Scientist: The target is a DUF1573 domain-containing protein from Flavobacteriaceae: MKRLFYILLLLSIVGCSVRKHQLNTNDLSNSSIYDFGITKKAESLRATFVLKNTFDNPINLYKVATSCKCVKAELNKTKLKPDESTKVNVTFNTEGLKGLQKKVITIETDNPHNKYLQFYIKTEIID

The starting nanobody, numbered sequentially along its chain, is: QVQLVESGGGLVQPGRSLRLSCAASGYIFRFFYSAWYRQAPGKQRELVASIDSDGSTDYADSVKGRFTISRDNGKNTVYLQMNSLKPEDTAVYYCNVGGLDYWGQGTQVTVSS

In silico complex, binder last:
């Protein structure tokens, strides 16, 4: 029990290391978070994510929407065969924001069981 | 399909109030920011107010203190309460969600002295 818990905890730590740029469509959930860490005011934070289609079928990526006007997200490629990937280029402008910030990026797909793929970005903004 | 329906516009005297509504359909509204824009004849569409999914708001300087944006996630609706209306507020008002390139017909607001 404790040894399995430590293995799962270690995998979680490794998972946190992998969180930097890799997104798999099967694994996207409300717990998929990329952390920019502690940042200073009025920064333009950028990250590029590699979104891999790990479903068994091809997908179309229709729309990218954000929870904050301060976040822009763009896709390089919108049709993915199984195991194909696209880049999701994210810019997060923190001007006028303070404290803990958590934003969601939503990608609409044609997959009937996974119509919306979501992941989060966060930062803590200090003076 | 995303559909946006603006309503609540009208002809009013200066100093009066209107409340605009934007009903959204077709996707999960609660995760998207929402915004109101306006466009007067011969002018560019300008941002009036925005509200993030967590409720944080931002306003154009010309409307601060007079306009209030709000949202109801249960009804997939964003509102714009417009108080102390001025002739300069005359425009067609449009809502937008998530930064998507979907626009409704808008709702006309006319403030006539």
């Amino acid at each position: 029990m404790k040894r399995l818990f430590y293995i799962l905890l270690l995998l979680s730590i490794v998972g946190c290391s992998v969180r930097k740029h890799q997104l798999n469509t099967n694994d996207l959930s409300n717990s998929s978070i990329y952390d920019f860490g502690i940042t200073k005011k009025a920064e333009s934070l950028r990250a590029t994510f590699v979104l891999k289609n790990t479903f068994d079928n091809p997908i179309n990526l229709y729309k990218v929407a954000t929870s904050c006007k301060c976040v822009k997200a763009e896709l390089n490629k919108t049709k993915l065969k199984p195991d194909e990937s696209t880049k999701v280029n994210v810019t997060f402008n923190t001007e006028g924001l303070k404290g803990l910030q958590k934003k969601v990026i939503t990608i609409e797909t044609d997959n009937p069981h996974n119509k919306y793929l979501q992941f989060y970005i966060k930062t803590e903004i200090i003076d | 399909q995303v559909q946006l329906v603006e309503s609540g516009g009208g002809l009013v005297q200066p100093g009066r109030s209107l409340r605009l509504s934007c009903a959204a359909s077709g996707y999960i509204f609660r995760f998207f920011y929402s915004a109101w824009y306006r466009q007067a004849p011969g002018k560019q569409r300008e941002l009036v107010a925005s509200i993030d999914s967590d409720g944080s708001t931002d306003y154009a300087d010309s409307v601060k203190g007079r306009f209030t944006i709000s949202r109801d996630n249960g009804k997939n609706t964003v509102y714009l309460q417009m108080n102390s209306l001025k002739p300069e507020d005359t425009a067609v008002y449009y809502c937008n969600v998530g930064g998507l390139d979907y626009w409704g017909q808008g709702t006309q607001v006319t403030v006539s002295s």

All structures and binding effects here are computed estimates that only experiments could confirm.

The first mutant has Ile28→Pro in CDR1 and Ser53→Ala in CDR2. Ile28 rests against the target's Tyr116, and Ser53 lies against its Ser67, sharing a backbone hydrogen bond. Quick sanity check: gain, loss, or wash?

Colleague: A predicted gain, so this becomes the working design. Both new residues keep those contacts, although the binder's Tyr27 comes away from Tyr116. Proline may stiffen the loop, and a backbone bond needs no serine hydroxyl, but this mutant can't separate the two effects.

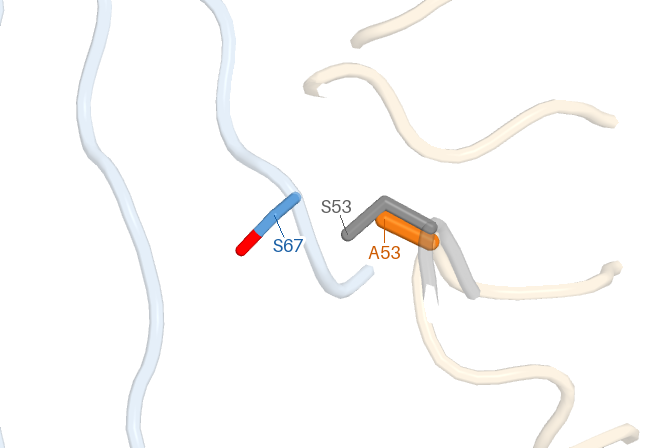
Ser53→Ala beside the target's Ser67, with the old side chain gray, the new one orange and the target blue. Here and below, any dashes link polar atoms that lie close in one sampled model; the text goes by what most predictions agree on, which may be fewer bonds.

Scientist: In CDR1, Tyr33 makes a backbone hydrogen bond with the target's Thr66 and lies along its Ser67, Cys68 and Lys69. What is the impact of Tyr33→Arg?

Colleague: Predicted binding strength increases greatly, and Arg33 joins the working design. It covers the same three loop residues without the Thr66 bond. The binder's Tyr27 and Phe32 gain contact with the target's Tyr116, while framework Leu47 leaves Lys69. No salt bridge from Arg33 explains this, so perhaps its flexible chain lets CDR1 settle better.

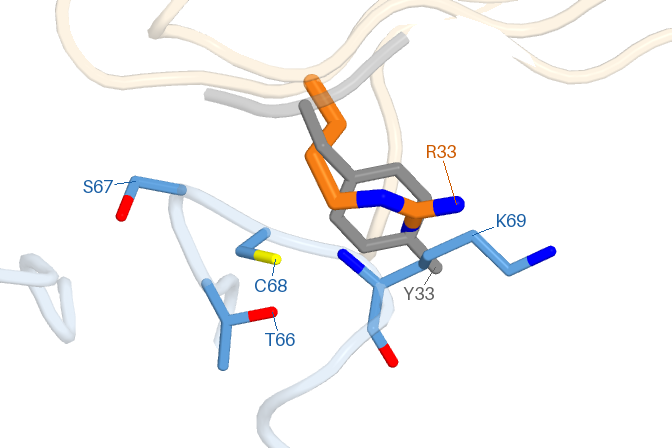
Tyr33→Arg with the target's Thr66, Ser67, Cys68 and Lys69.

Scientist: Phe32 in CDR1 touches the target's Ala65, Thr106 and Tyr116, and Asp58 in CDR2 forms a salt bridge with its Lys69. Is the mutant with Phe32→Ile and Asp58→Tyr a weaker or stronger partner?

Colleague: Weaker, the predictions say. Ile32 doesn't reach Tyr116, and Tyr58 leans on Lys69 with no charge to pair with it. The binder's Arg33 also trades its Ser67 contact for the backbone bond to Thr66. Either substitution could be responsible.

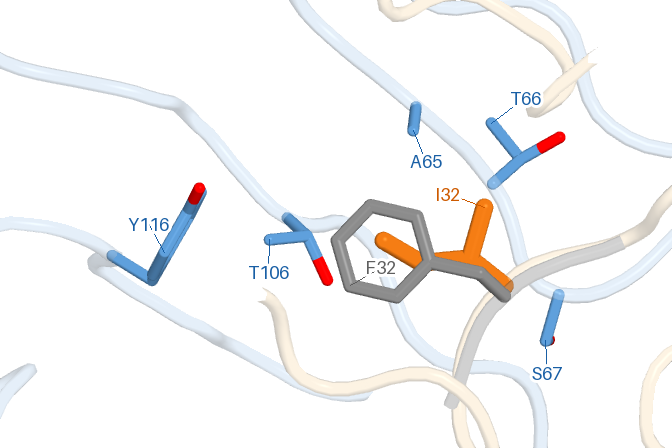
Phe32→Ile with the target's Ala65, Thr106 and Tyr116.

Scientist: Pro28 sits against the target's Tyr116, and Gly99 in CDR3 only grazes its Lys63, Val64 and Ala65. Is binding gained or reduced with Pro28→Ile and Gly99→Asn?

Colleague: Sharply reduced in the prediction, with no reliable placement on the target. The starting design accommodates Ile28, so I suspect Asn99, which adds a side chain where there may be little room. The pair doesn't prove that.

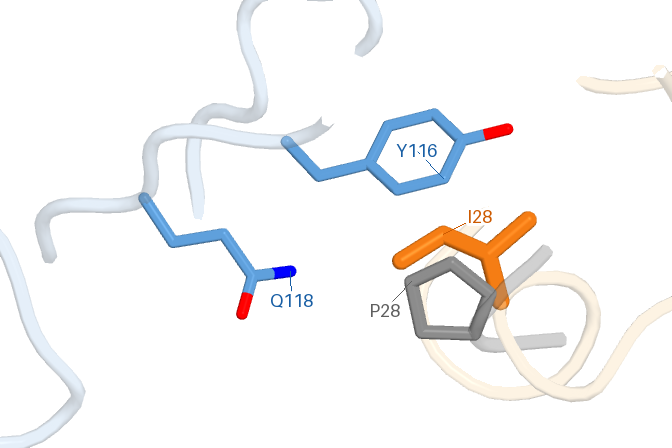
Pro28→Ile near the target's Tyr116 and Gln118.

Scientist: Gly26 in CDR1 hydrogen-bonds through its backbone to the target's Tyr116. Does Gly26→Arg, together with Gly99→Ile at that lightly touching CDR3 position, leave binding unchanged?

Colleague: No, computed binding goes far down, and there is no dependable complex to inspect. Glycine permits backbone angles and close approaches that other residues resist, so replacing either one could distort its loop.

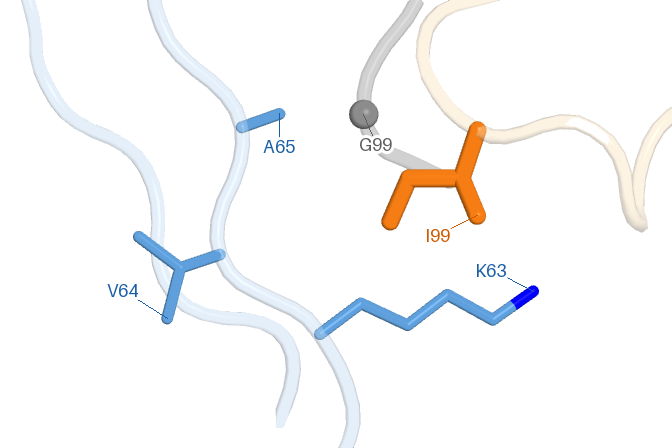
Gly99→Ile beside the target's Lys63, Val64 and Ala65.

Scientist: Asp54 in CDR2 forms a salt bridge with the target's Lys103. Take Asp54→Tyr with Gly26→Gln, at the position bonded to Tyr116: gain, loss, or wash?

Colleague: A large predicted loss, again without a trustworthy binding position. Tyrosine can't supply the negative charge that pairs with Lys103, and glutamine may strain the start of CDR1. Their shares of the damage are unclear.

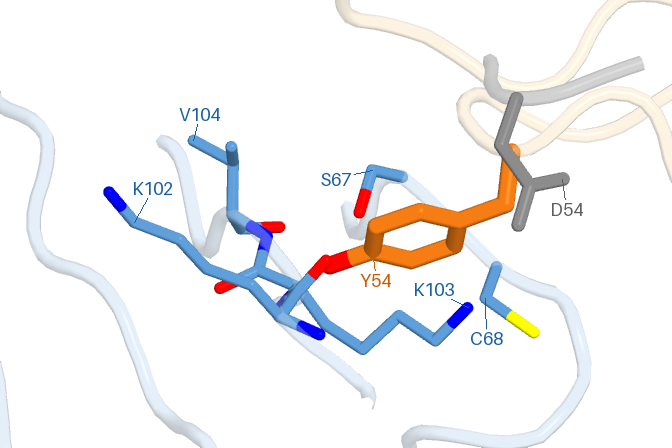
Asp54→Tyr, laid onto the working design's pose, near the target's Ser67, Cys68, Lys102 and Lys103.

Scientist: Phe31 in CDR1 lies on the target's Val104 and Gln118, and Gly98 in CDR3 just brushes its Ala65. How do Phe31→Leu and Gly98→Ala affect binding?

Colleague: Predicted binding strength decreases. Leu31 keeps Val104 but loses Gln118, while Ala98 stays at the fringe of Ala65. A broad aromatic ring may cover these strands better than leucine does, though Ala98 could also contribute.

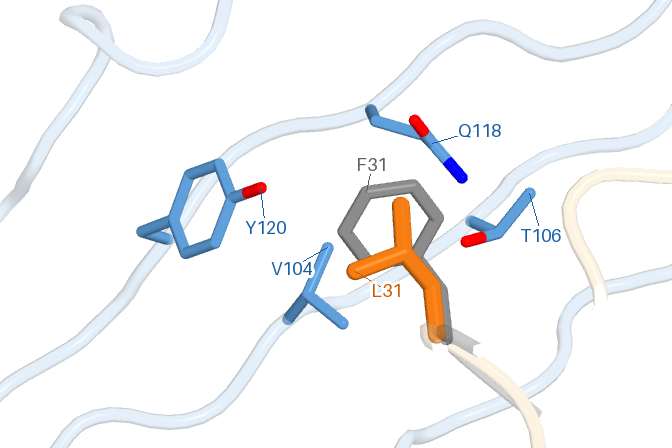
Phe31→Leu with the target's Val104, Thr106, Gln118 and Tyr120.

Scientist: Asp52 in CDR2 touches the target's Cys68 and hydrogen-bonds to the backbone of its Lys69. Is Asp52→Tyr, combined with the same Phe31→Leu, weaker or stronger?

Colleague: Much weaker, it appears from the modelling, which finds no convincing arrangement. Leu31 still allows a defined complex in the previous mutant, so suspicion falls on Tyr52. A bulky ring probably fits poorly where a short carboxylate meets the target's backbone.

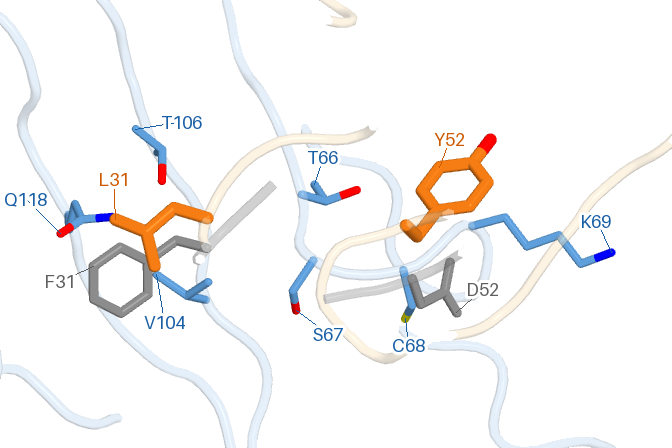
Asp52→Tyr and Phe31→Leu with the target's Cys68, Lys69, Val104 and Gln118.

Scientist: Leu100 in CDR3 nestles against the target's Lys63 and Ala65. Is binding gained or reduced with Leu100→Gly?

Colleague: Greatly reduced, by prediction. Gly100 makes no lasting contact with the target. As this is a lone substitution, the position clearly matters in the model. Leucine likely buries the alanine's methyl group and the hydrocarbon stem of the lysine, and glycine may also loosen the loop.

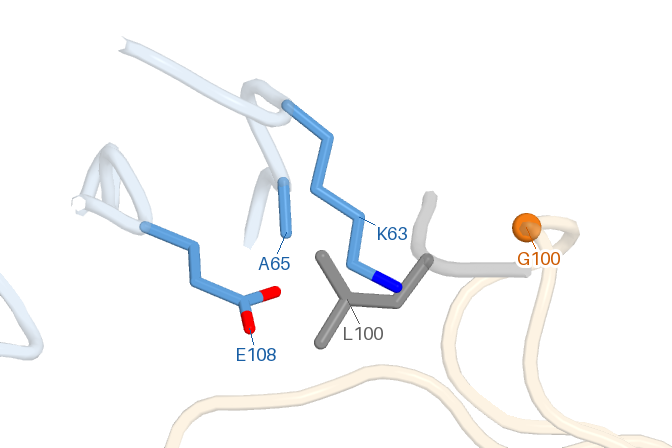
Leu100→Gly with the target's Lys63, Ala65 and Glu108.

Scientist: Back to Phe31, on the target's Val104 and Gln118, and Asp54, paired with its Lys103. Do Phe31→Ser and Asp54→Tyr leave binding unchanged?

Colleague: No, predicted binding goes down. Ser31 touches Val104 and hydrogen-bonds to Gln118. Tyr54 spreads over the target's Ser67, Cys68 and Lys103, bonding to Ser67 and the Lys102 backbone. The binder's Leu100 also reaches the target's Glu108. Those additions apparently don't repay the loss of the phenylalanine ring, the salt bridge and Asp52's bond to Lys69. Tyr54 can sit in a defined complex, though, which points toward Gln26 in the earlier collapse.

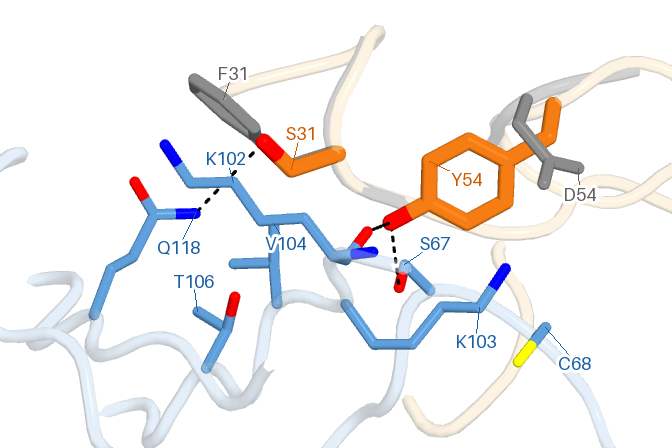
Phe31→Ser and Asp54→Tyr with the target's Ser67, Cys68, Lys103, Val104 and Gln118.

Scientist: In CDR3, Asp101 hardly meets the target's Lys63, while Tyr102 lies against its Glu108 and hydrogen-bonds to it. Asp101→Glu with Tyr102→Phe: gain, loss, or wash?

Colleague: A large predicted loss, even though Glu101 forms a salt bridge with Lys63. Phe102 has no hydroxyl to offer Glu108 and scarcely touches it, and the binder's Leu100 leaves Ala65 and meets Glu108. An exposed ion pair may be poor compensation for that lost bond and shifted packing.

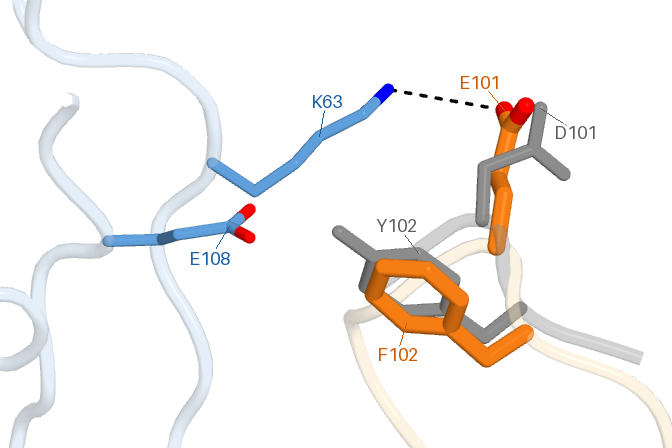
Asp101→Glu and Tyr102→Phe with the target's Lys63 and Glu108.

Scientist: The binder's Asp54 and Asp58 pair with the target's Lys103 and Lys69, respectively. What is the impact of Asp54→Glu plus Asp58→Gly?

Colleague: Computed binding strength decreases. Glu54 keeps its salt bridge and also rests against Lys103, whereas Gly58 has no persistent contact. Both mutants that remove Asp58 fare worse, which suggests its charge helps, but each carries a second substitution.

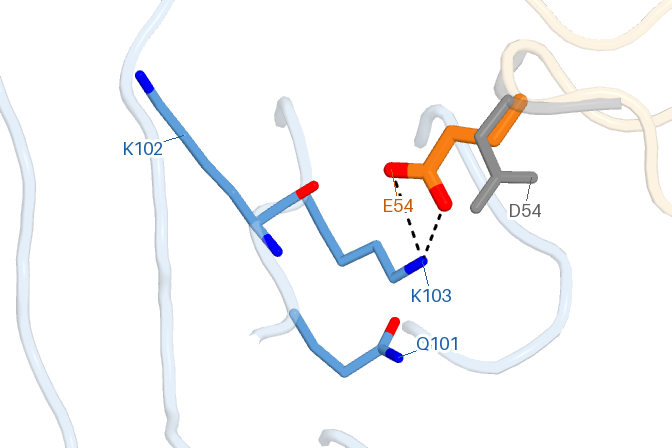
Asp54→Glu near the target's Gln101, Lys102 and Lys103.

Scientist: Now Gly99→Leu alone, where the binder's glycine skims the target's Lys63, Val64 and Ala65. Weaker or stronger?

Colleague: Weaker, it appears from the prediction. Leu99 finds no stable contact, so its extra hydrophobic surface buys nothing. With the asparagine and isoleucine mutants, this suggests that CDR3 needs glycine's small size or backbone freedom here.

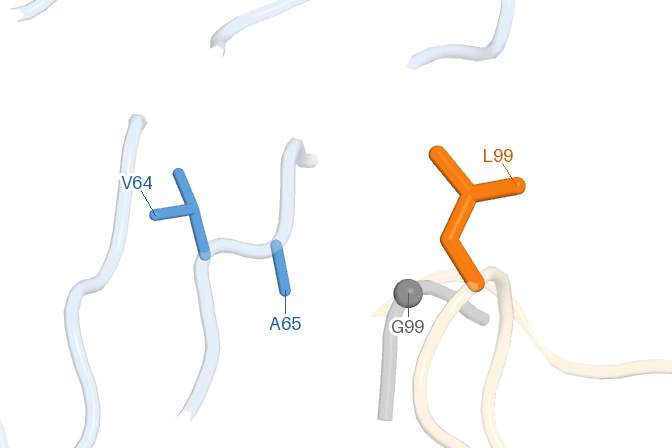
Gly99→Leu beside the target's Val64 and Ala65.

Scientist: The binder's Ala53 sits against the target's Ser67, backbone bonded to backbone. Is binding gained or reduced by the reversal Ala53→Ser?

Colleague: Reduced, in the model. Ser53 makes the same contacts, so they don't explain the difference. Perhaps its hydroxyl gives up water without finding a partner. The result does support alanine contributing to the first mutant's gain.

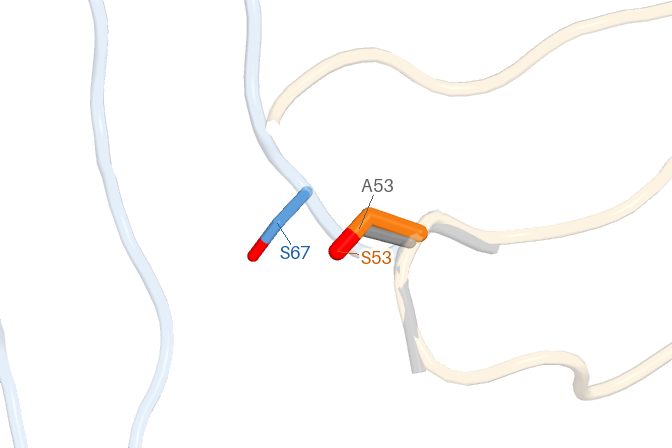
Ala53→Ser beside the target's Ser67.

Scientist: Tyr27 in CDR1 rests on the target's Tyr116. Does Tyr27→Arg leave binding unchanged?

Colleague: No, predicted binding drops steeply, and the nanobody has no well-defined position. The aromatic ring may both cover Tyr116 and support CDR1's shape. A positive charge near the target's Lys115 could also be unwelcome, but that is conjecture.

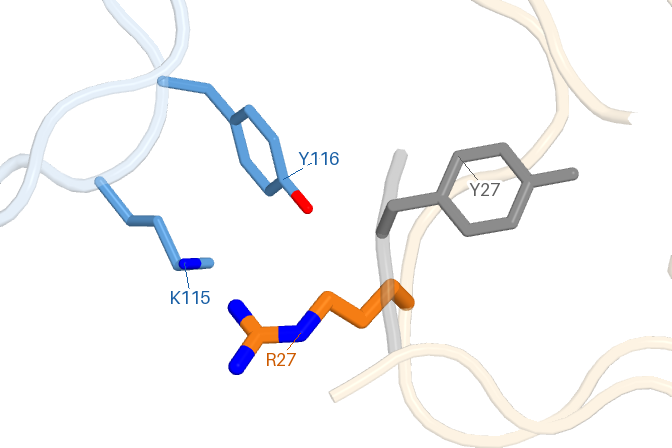
Tyr27→Arg near the target's Lys115 and Tyr116.

Scientist: The binder's Phe32 contacts the target's Ala65, Thr106 and Tyr116, and its Gly98 only brushes Ala65. Phe32→Leu with Gly98→Arg: gain, loss, or wash?

Colleague: A predicted gain, and both enter the working design. Leu32 keeps only Thr106, and Arg98 still hardly touches Ala65. The new contacts are elsewhere: the binder's Pro28 reaches the target's Gln118, its Leu100 meets Tyr116, and its Tyr102 hydrogen-bonds to Tyr116. The smaller leucine may let CDR3 close in, but Ile32 brings no such contacts in its mutant, and Arg98 could instead be reshaping the loop.

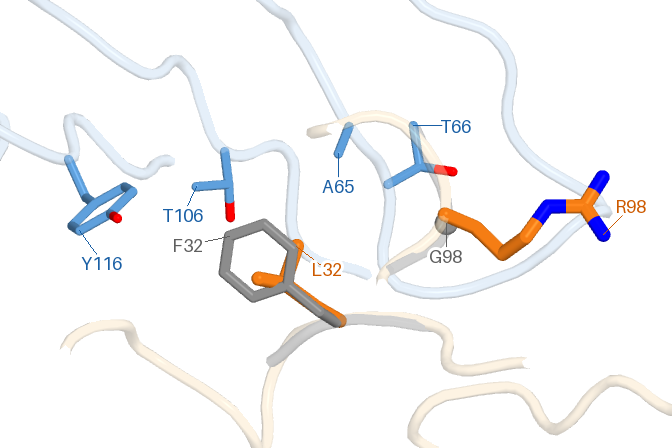
Phe32→Leu and Gly98→Arg with the target's Ala65, Thr66, Thr106 and Tyr116.

Scientist: Which design comes out best overall?

Colleague: That one, carrying Ile28→Pro, Phe32→Leu, Tyr33→Arg, Ser53→Ala and Gly98→Arg. It is predicted to bind far better than the start, with a confidently modelled interface: QVQLVESGGGLVQPGRSLRLSCAASGYPFRFLRSAWYRQAPGKQRELVASIDADGSTDYADSVKGRFTISRDNGKNTVYLQMNSLKPEDTAVYYCNVRGLDYWGQGTQVTVSS

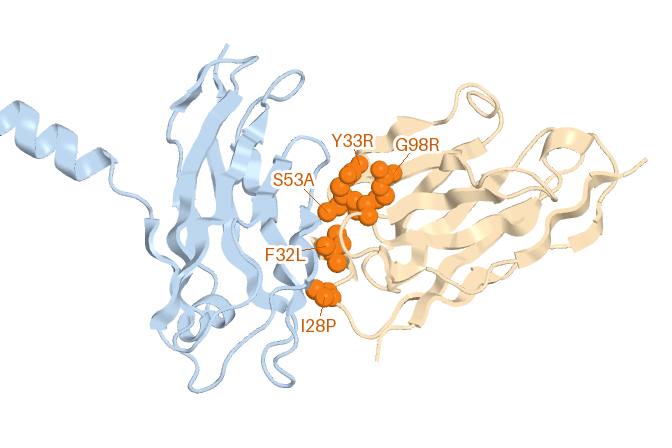
The final complex, with the target pale blue, the binder pale orange and the side chains that differ from the start as orange spheres.

Scientist: So what does this target want from a binder?

Colleague: Along its strands, the predictions favor close, mostly nonpolar packing: the binder's Tyr27 and Pro28 on the target's Tyr116, Phe31 on Val104, Leu32 on Thr106, and Leu100 across Lys63, Ala65 and Tyr116. The binder's Tyr102 adds hydrogen bonds to Glu108 and Tyr116.

Along the target's Ser67 to Lys69 loop, they favor the binder's long Arg33, a small Ala53 and a compact Asp52 that bonds to the backbone. Acidic side chains at binder positions 54 and 58 complement the target's Lys103 and Lys69.

They disfavor arginine at binder position 27, stripping the side chain from 100 and enlarging Gly99. Less certainly, since the evidence comes from paired substitutions, they argue against replacing Gly26, shrinking Phe31, adding bulk at 52 or removing Tyr102's hydroxyl. A new hydrogen bond or salt bridge doesn't ensure a predicted gain when existing contacts are lost along with it.